# Fitting a minibinder to a DUF6876 domain

How can a small protein cover a surface that is both greasy and polar? On this bacterial DUF6876 domain-containing protein, the binding site mixes tryptophans and aliphatic side chains with aspartates, histidines and arginines. Burying the nonpolar groups is generally favorable, but any polar group covered along with them loses water and needs a new partner.

Target sequence: MTTLTAYDLNRFTGSEVLYRHWLRMRYTEGVKYLADRAGAHWIVDAIASHQPNLRRVPFQLWELVKQEGDRAVLTCREDSDRPLLVRQEIAYTDFPLASTKLYCCNGVLMLPSEY

Starting binder, 94 residues: MSKDERARELLRRLAALSKRAYAGDVEVADSLLRIGSRFFRALDGSYEEMARFLRREASSLEPSVVMAFDDGDVRVLVMVAPDGNVVFWAVPRQ

Folding the sequences together gives this model.
Amino acid sequence: MTTLTAYDLNRFTGSEVLYRHWLRMRYTEGVKYLADRAGAHWIVDAIASHQPNLRRVPFQLWELVKQEGDRAVLTCREDSDRPLLVRQEIAYTDFPLASTKLYCCNGVLMLPSEY
Amino acid sequence: MSKDERARELLRRLAALSKRAYAGDVEVADSLLRIGSRFFRALDGSYEEMARFLRREASSLEPSVVMAFDDGDVRVLVMVAPDGNVVFWAVPRQ
């Protein structure tokens, strides 16, 4: 199995199917691919768990950034250069990418290339 | 039943519910919370014991095992990834 790269994600330019998360957020084919390939359903779970407290934020920029020592930080903002709405520390992850961005638009989580 | 035996039984139930959750069954959310709460209590309400138990007993399960429980005014979510990563996070209760 080859290591997931950012290039592998860029081929997702839209989604004809929406999947339903058990916390009622929906997500695209690209997000499902990411979760499956990177073993990263926990990212989708985390984002879904914050949605009740973000009902009034229709566009959400989510970013996961790996830190020193296999740590990571998951953040949410309304847009680049806006104050953080969410900051979640991740004690350990072997997520394969140094960083990744996701958009949650009106309750649908998607890759930036699917926006 | 010993503490470990009770916790293993609850973990098996959580693993089965997690498979349904990842298949899109939204009806399992209440069960994940109820059984997650019992699991937390079975391990004496100890985050350290939960993390240790989950790293030992639940790593490599597929799909990931997930659960929730309430602790005061927050809801704690727990996920065990197949790679052995155990993640806790909290959100305000709704």

Nothing here comes from an experiment: all structures and effects on binding are computed predictions. Each design makes one or more swaps in the reference, the best binder so far, beginning with the starting sequence. Swap positions always belong to the binder.

## Design 1

What would you expect Y to F at position 22 to do to binding strength, if anything?

Result: It is predicted to weaken binding greatly. In the reference, Y22 on the binder's first helix lies against target H41 and D45 and hydrogen bonds to D45. Phenylalanine keeps the ring but lacks the hydroxyl, and this design has no reliable bound arrangement. The hydroxyl probably matters as a partner for the carboxylate. The reference stays.

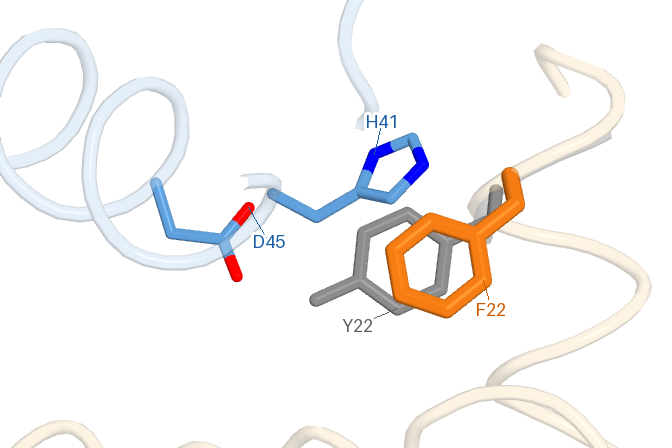
Y to F at position 22 beside target H41 and D45, with the old side chain gray, the new one orange and target residues blue. Here and below, any dashes link polar atoms that lie close in one sampled model; only those that persist from model to model count as bonds in the text.

## Design 2

If built, would a design with Y to F at position 22, G to S at position 24 and N to T at position 85 beat the reference?

Result: Probably not; it is predicted to fall far short. In the reference, binder G24 sits in a loop grazing target R20, while binder N85, on the third strand, rests against target Y92 and hydrogen bonds to its backbone. The new contacts cannot be modelled reliably. Losing the tyrosine hydroxyl is already very costly alone, so the other swaps cannot be judged. None is kept.

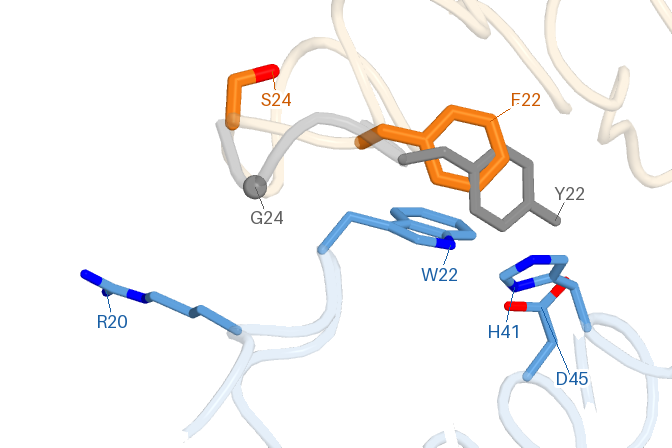
Y to F at position 22 and G to S at position 24, with target R20, W22, H41 and D45.

## Design 3

Do V to L at position 66 and P to S at position 92 give better affinity than the reference has?

Result: No, predicted affinity is far poorer. Binder V66, on the first strand, touches target W22, and binder P92, on the third, touches target N53. The altered binder cannot be placed with confidence. Leucine might crowd the tryptophan, or serine might loosen a backbone that proline restrains, but the effects cannot be separated. Both swaps are dropped.

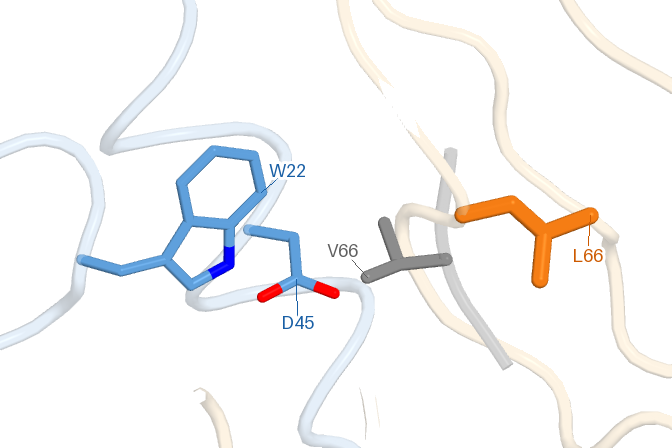
V to L at position 66, with target W22 and D45.

## Design 4

How does V to S at position 91 fare compared with the reference?

Result: It fares far worse in the prediction. V91, on the binder's third strand, sits against target S49 and H50; with serine, no dependable complex emerges. Serine offers less nonpolar surface and favors strands less than valine does, and either difference could explain the loss. Valine stays.

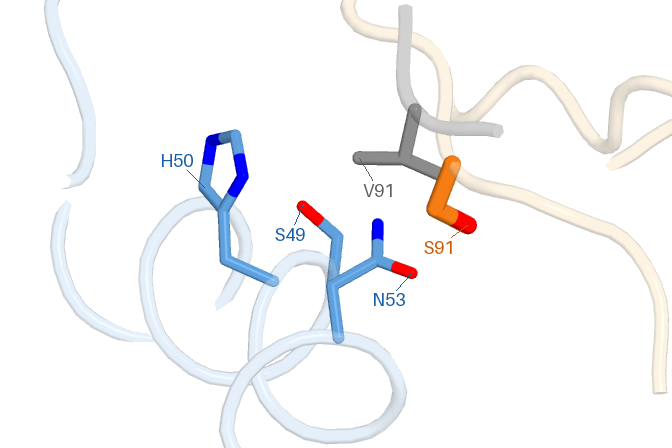
V to S at position 91, with target S49, H50 and N53.

## Design 5

Does L to V at position 32 leave binding better or worse than in the reference?

Result: Much worse, as modelled. L32, on the second helix, joins binder A21, V26, A29, V66 and L77 around target W22. The shorter valine may fail to reach the ring and is also less suited to a helix, although this design's placement is too uncertain to tell. Leucine stays.

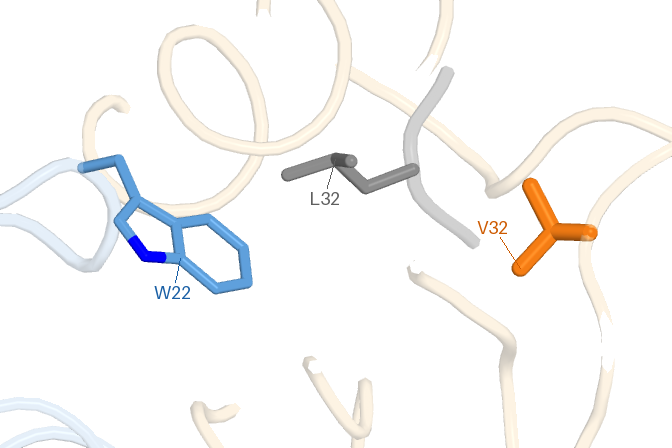
L to V at position 32 beside target W22, with the variant laid onto the reference's pose.

## Design 6

Does a design with Y to D at position 22 and V to A at position 66 retain less affinity than the reference?

Result: Yes, it is expected to retain far less. No trustworthy binding geometry results. Aspartate replaces the binder's hydrogen bond donor to target D45 with a like charge, while alanine trims a side chain that touches target W22. Either could hurt, and neither is kept.

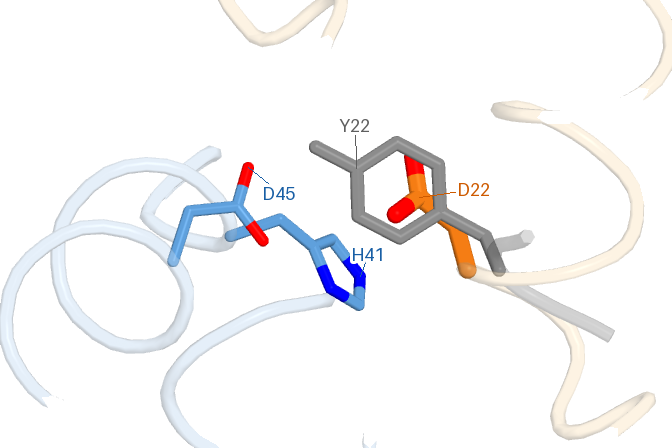
Y to D at position 22, with target H41 and D45.

## Design 7

What would you expect from V to G at position 26, V to T at position 66 and W to H at position 89?

Result: Binding is predicted to weaken. Binder V26, on the second helix, contacts target R20, W22 and R24, whereas glycine only brushes R20 and W22. On the third strand, binder H89 keeps tryptophan's hydrogen bond to target S49 but loses its packing against D45, A46 and Q88. Binder T66 still touches target W22 and adds a hydrogen bond to D45.

The binder also shifts, bringing its A68, L77 and M79 against target W22, L23 and D45, respectively. These gains apparently do not repay the lost packing, and the reference stands.

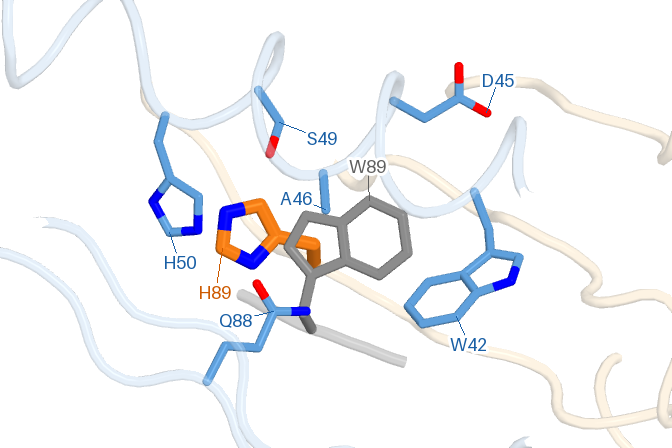
W to H at position 89, with target W42, D45, A46, S49, H50 and Q88.

## Design 8

Would a binder built with Y to N at position 22, D to E at position 83 and N to M at position 85 outdo the reference?

Result: Probably not; its computed binding falls short. Its bound position is uncertain, so only the old contacts offer clues. Asparagine lacks the ring and reach that binder Y22 brings to target H41 and D45. Glutamate preserves the negative charge that the binder's loop residue D83 holds near target D94, and methionine cannot reproduce asparagine's side-chain hydrogen bonding near target Y92. The swaps are discarded.

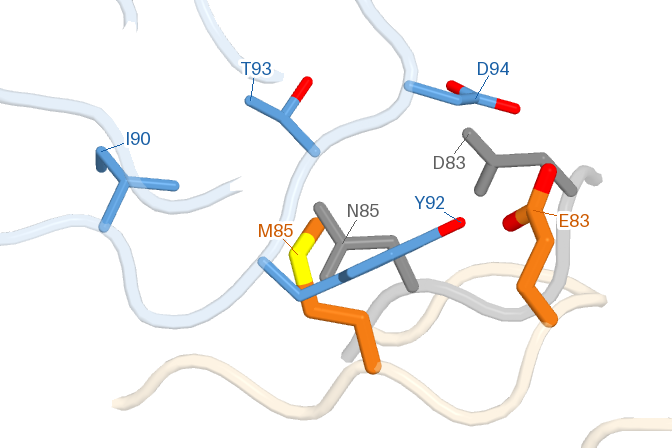
N to M at position 85 and D to E at position 83, with target I90, Y92, T93 and D94.

## Design 9

Does A to K at position 81 give better affinity than the reference has?

Result: Yes, predicted affinity is better. A81, on the binder's second strand, hardly reaches target G39. Lysine hydrogen bonds to that residue's backbone and forms a salt bridge with target D94, so its length and positive charge seem to suit this acidic spot. Elsewhere, the backbone of binder P92 gains a hydrogen bond to target N53. This design becomes the reference.

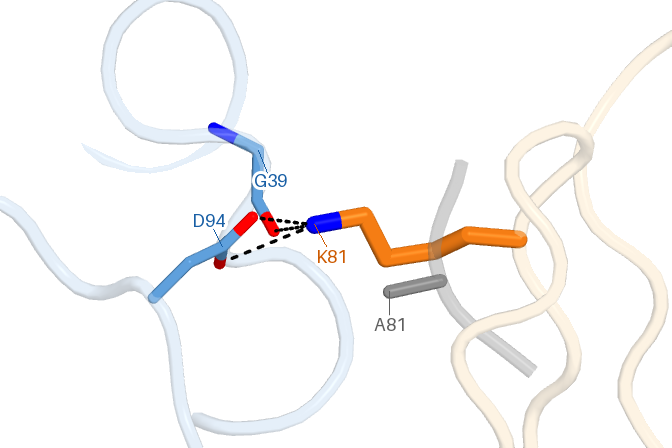
A to K at position 81, with target G39 and D94.

## Design 10

How does S to P at position 64 compare with the reference?

Result: It is predicted to fare worse. Neither residue at this binder loop position makes steady contact with the target. Binder M79 gains contact with target H41, and binder K81 with target W42, so the contacts do not explain the decline. The reference is unchanged.

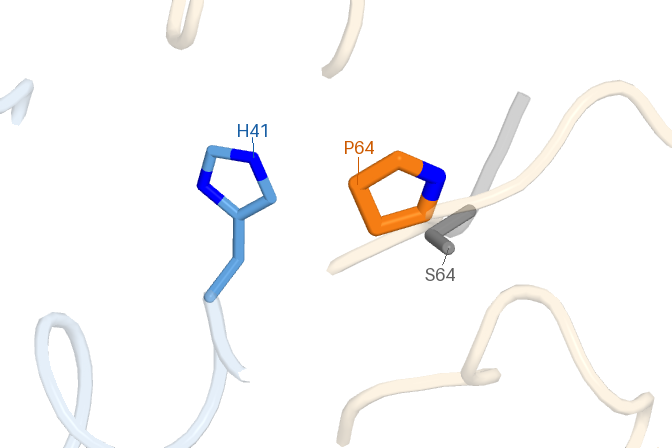
S to P at position 64, with target H41.

## Design 11

Do L to F at position 77 and D to T at position 83 leave binding better or worse?

Result: Far better, by prediction. On the second strand, binder F77 keeps leucine's contacts with target W22 and S49 and also reaches L23. Binder T83 only skims target D94, but the swap removes a negative charge beside it. Binder N85 gains a hydrogen bond to target D94, and binder V87 meets target I90. Fuller nonpolar packing and relief of repulsion may both contribute. Both swaps join K81 in the new reference.

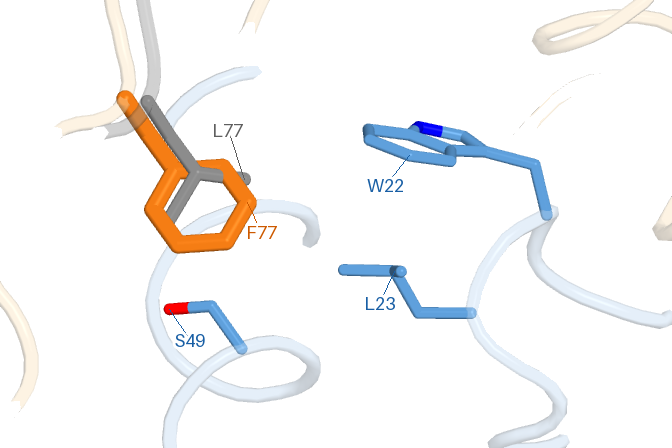
L to F at position 77, with target W22, L23 and S49.

## Design 12

With V to I at position 26, F to M at position 77 and W to T at position 89, does the binder retain less affinity than the reference?

Result: Yes, its computed affinity is much lower. Binder I26 keeps target R20 and W22 but loses R24, while binder M77 touches the same residues as phenylalanine. Binder T89 gives up contact with target D45 and the hydrogen bond to S49, instead touching H50 and bonding to Q88.

Elsewhere, binder Y22 loses its packing against target D45, and binder N85 its bond to target D94. New hydrogen bonds link the binder's F88 backbone to target Q88 and binder Q94 to target R55. They may be poor compensation for the aromatic surface removed, though no swap is isolated. The reference holds.

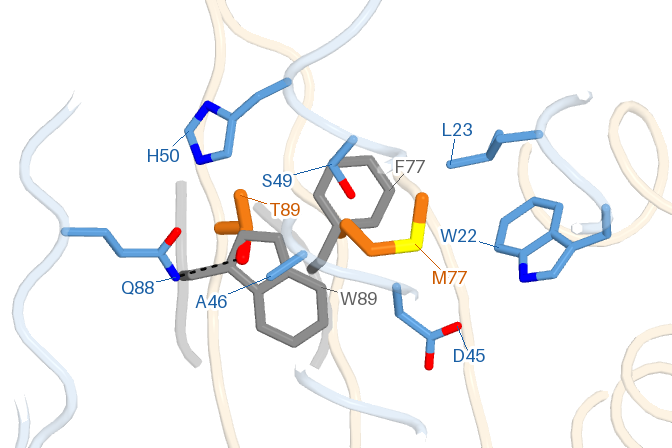
W to T at position 89 and F to M at position 77, with target W22, L23, D45, A46, S49, H50 and Q88.

## Design 13

What, if anything, would P to G at position 63, S to P at position 64 and M to A at position 79 do to binding?

Result: They are predicted to strengthen it. Binder loop position 63 has no steady target contact before or after, but P64 now rests against target H41. On the second strand, binder A79 keeps methionine's contact with target W42. Binder T83 gains a hydrogen bond to target D94, while binder N85 trades a bond to target D94 for one to the Y92 backbone and also touches T93.

Proline alone is unfavorable in design 10, so context appears to matter. A flexible neighbor or a smaller residue at 79 may let it settle, although the reference has also changed since then. All three swaps carry forward.

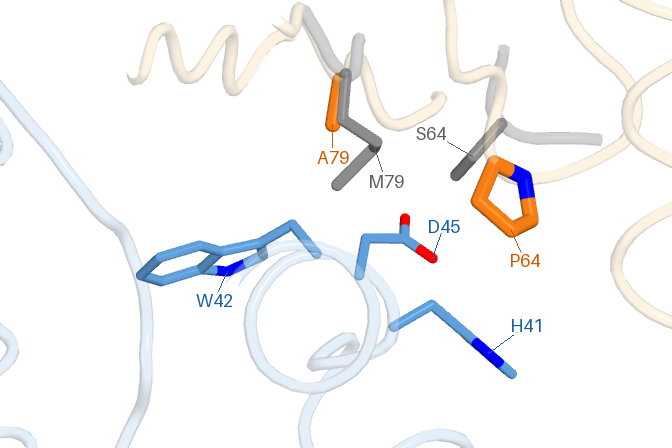
M to A at position 79 and S to P at position 64, with target H41, W42 and D45.

## Design 14

If made, would a design with A to G at position 79 and W to L at position 89 beat the reference?

Result: Probably not; it is expected to bind less well. Glycine loses alanine's contact with target W42. Leucine still touches target A46 and Q88, but loses W42, D45 and the hydrogen bond to S49. Binder N85 also parts from target T93. Both swaps thin the cover over the target's helix, a plausible cause of the decline, and neither is kept.

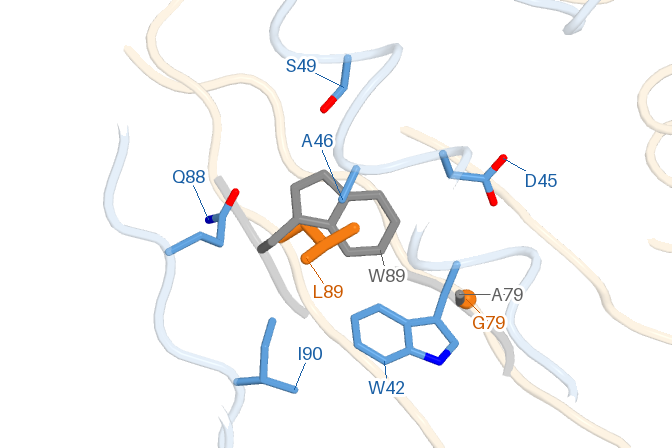
W to L at position 89 and A to G at position 79, with target W42, D45, A46, S49, Q88 and I90.

## Design 15

Does L to Y at position 32 improve on the reference's affinity?

Result: No, modelled affinity is far poorer. Tyrosine touches target W22 as leucine does, but binder V26 loses target R24, binder F77 loses target W22, and binder A79 loses target W42. The bulky ring probably disturbs its neighbors. Together with design 5, this suggests a space closely fitted to leucine, which stays.

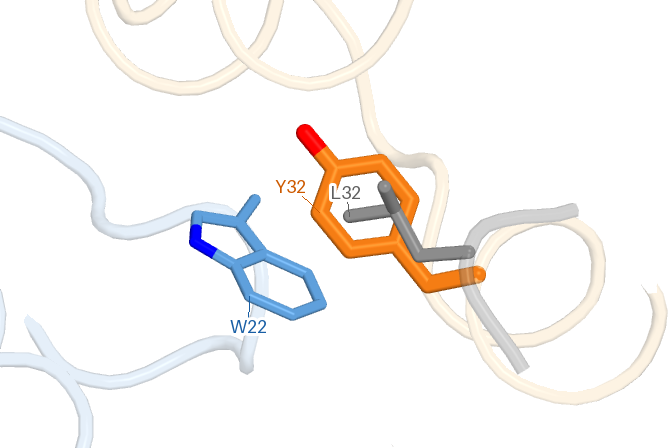
L to Y at position 32, with target W22.

## Design 16

How does P to N at position 92 fare compared with the reference?

Result: About equally, in the prediction. Both binder residues hydrogen bond to target N53 through the backbone, which may explain why the side chain makes little difference here. The reference keeps proline.

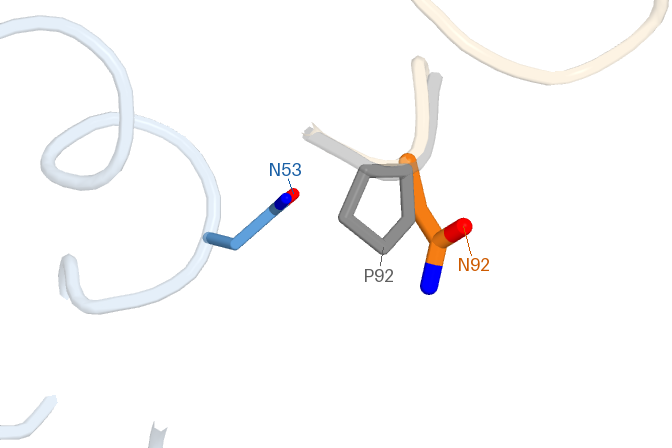
P to N at position 92, with target N53.

## What the target asks of a binder

Design 13 is the best overall, with predicted binding far better than the start's. It carries G63, P64, F77, A79, K81 and T83.

Final sequence: MSKDERARELLRRLAALSKRAYAGDVEVADSLLRIGSRFFRALDGSYEEMARFLRREASSLEGPVVMAFDDGDVRVFVAVKPTGNVVFWAVPRQ

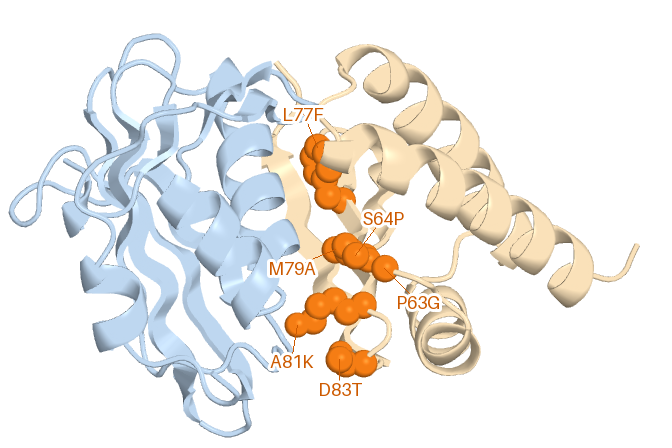
The whole final complex, with the target pale blue, the binder pale orange and side chains that differ from the start as orange spheres.

The predictions favor a snug nonpolar pocket around target W22, built from binder A21, Y22, V26, A29, L32, V66 and F77. Size appears critical at position 32, where both valine and tyrosine do far worse than leucine.

Along the target's helix, they favor aromatic side chains that also donate hydrogen bonds: binder Y22 to target D45, and binder W89 to target S49. The tyrosine's role rests on a single swap, whereas the tryptophan is only ever replaced alongside other residues. Nonpolar valine is preferred to serine at binder position 91, and G63, P64 and A79 are favored as a set.

Near target D94, the predictions favor a long, positive side chain at binder position 81, with neutral polar ones at 83 and 85. They argue against removing the hydroxyl of binder Y22 or underfilling or crowding the pocket for target W22 and, less directly, against shrinking binder W89 or placing acidic groups beside the target's aspartates.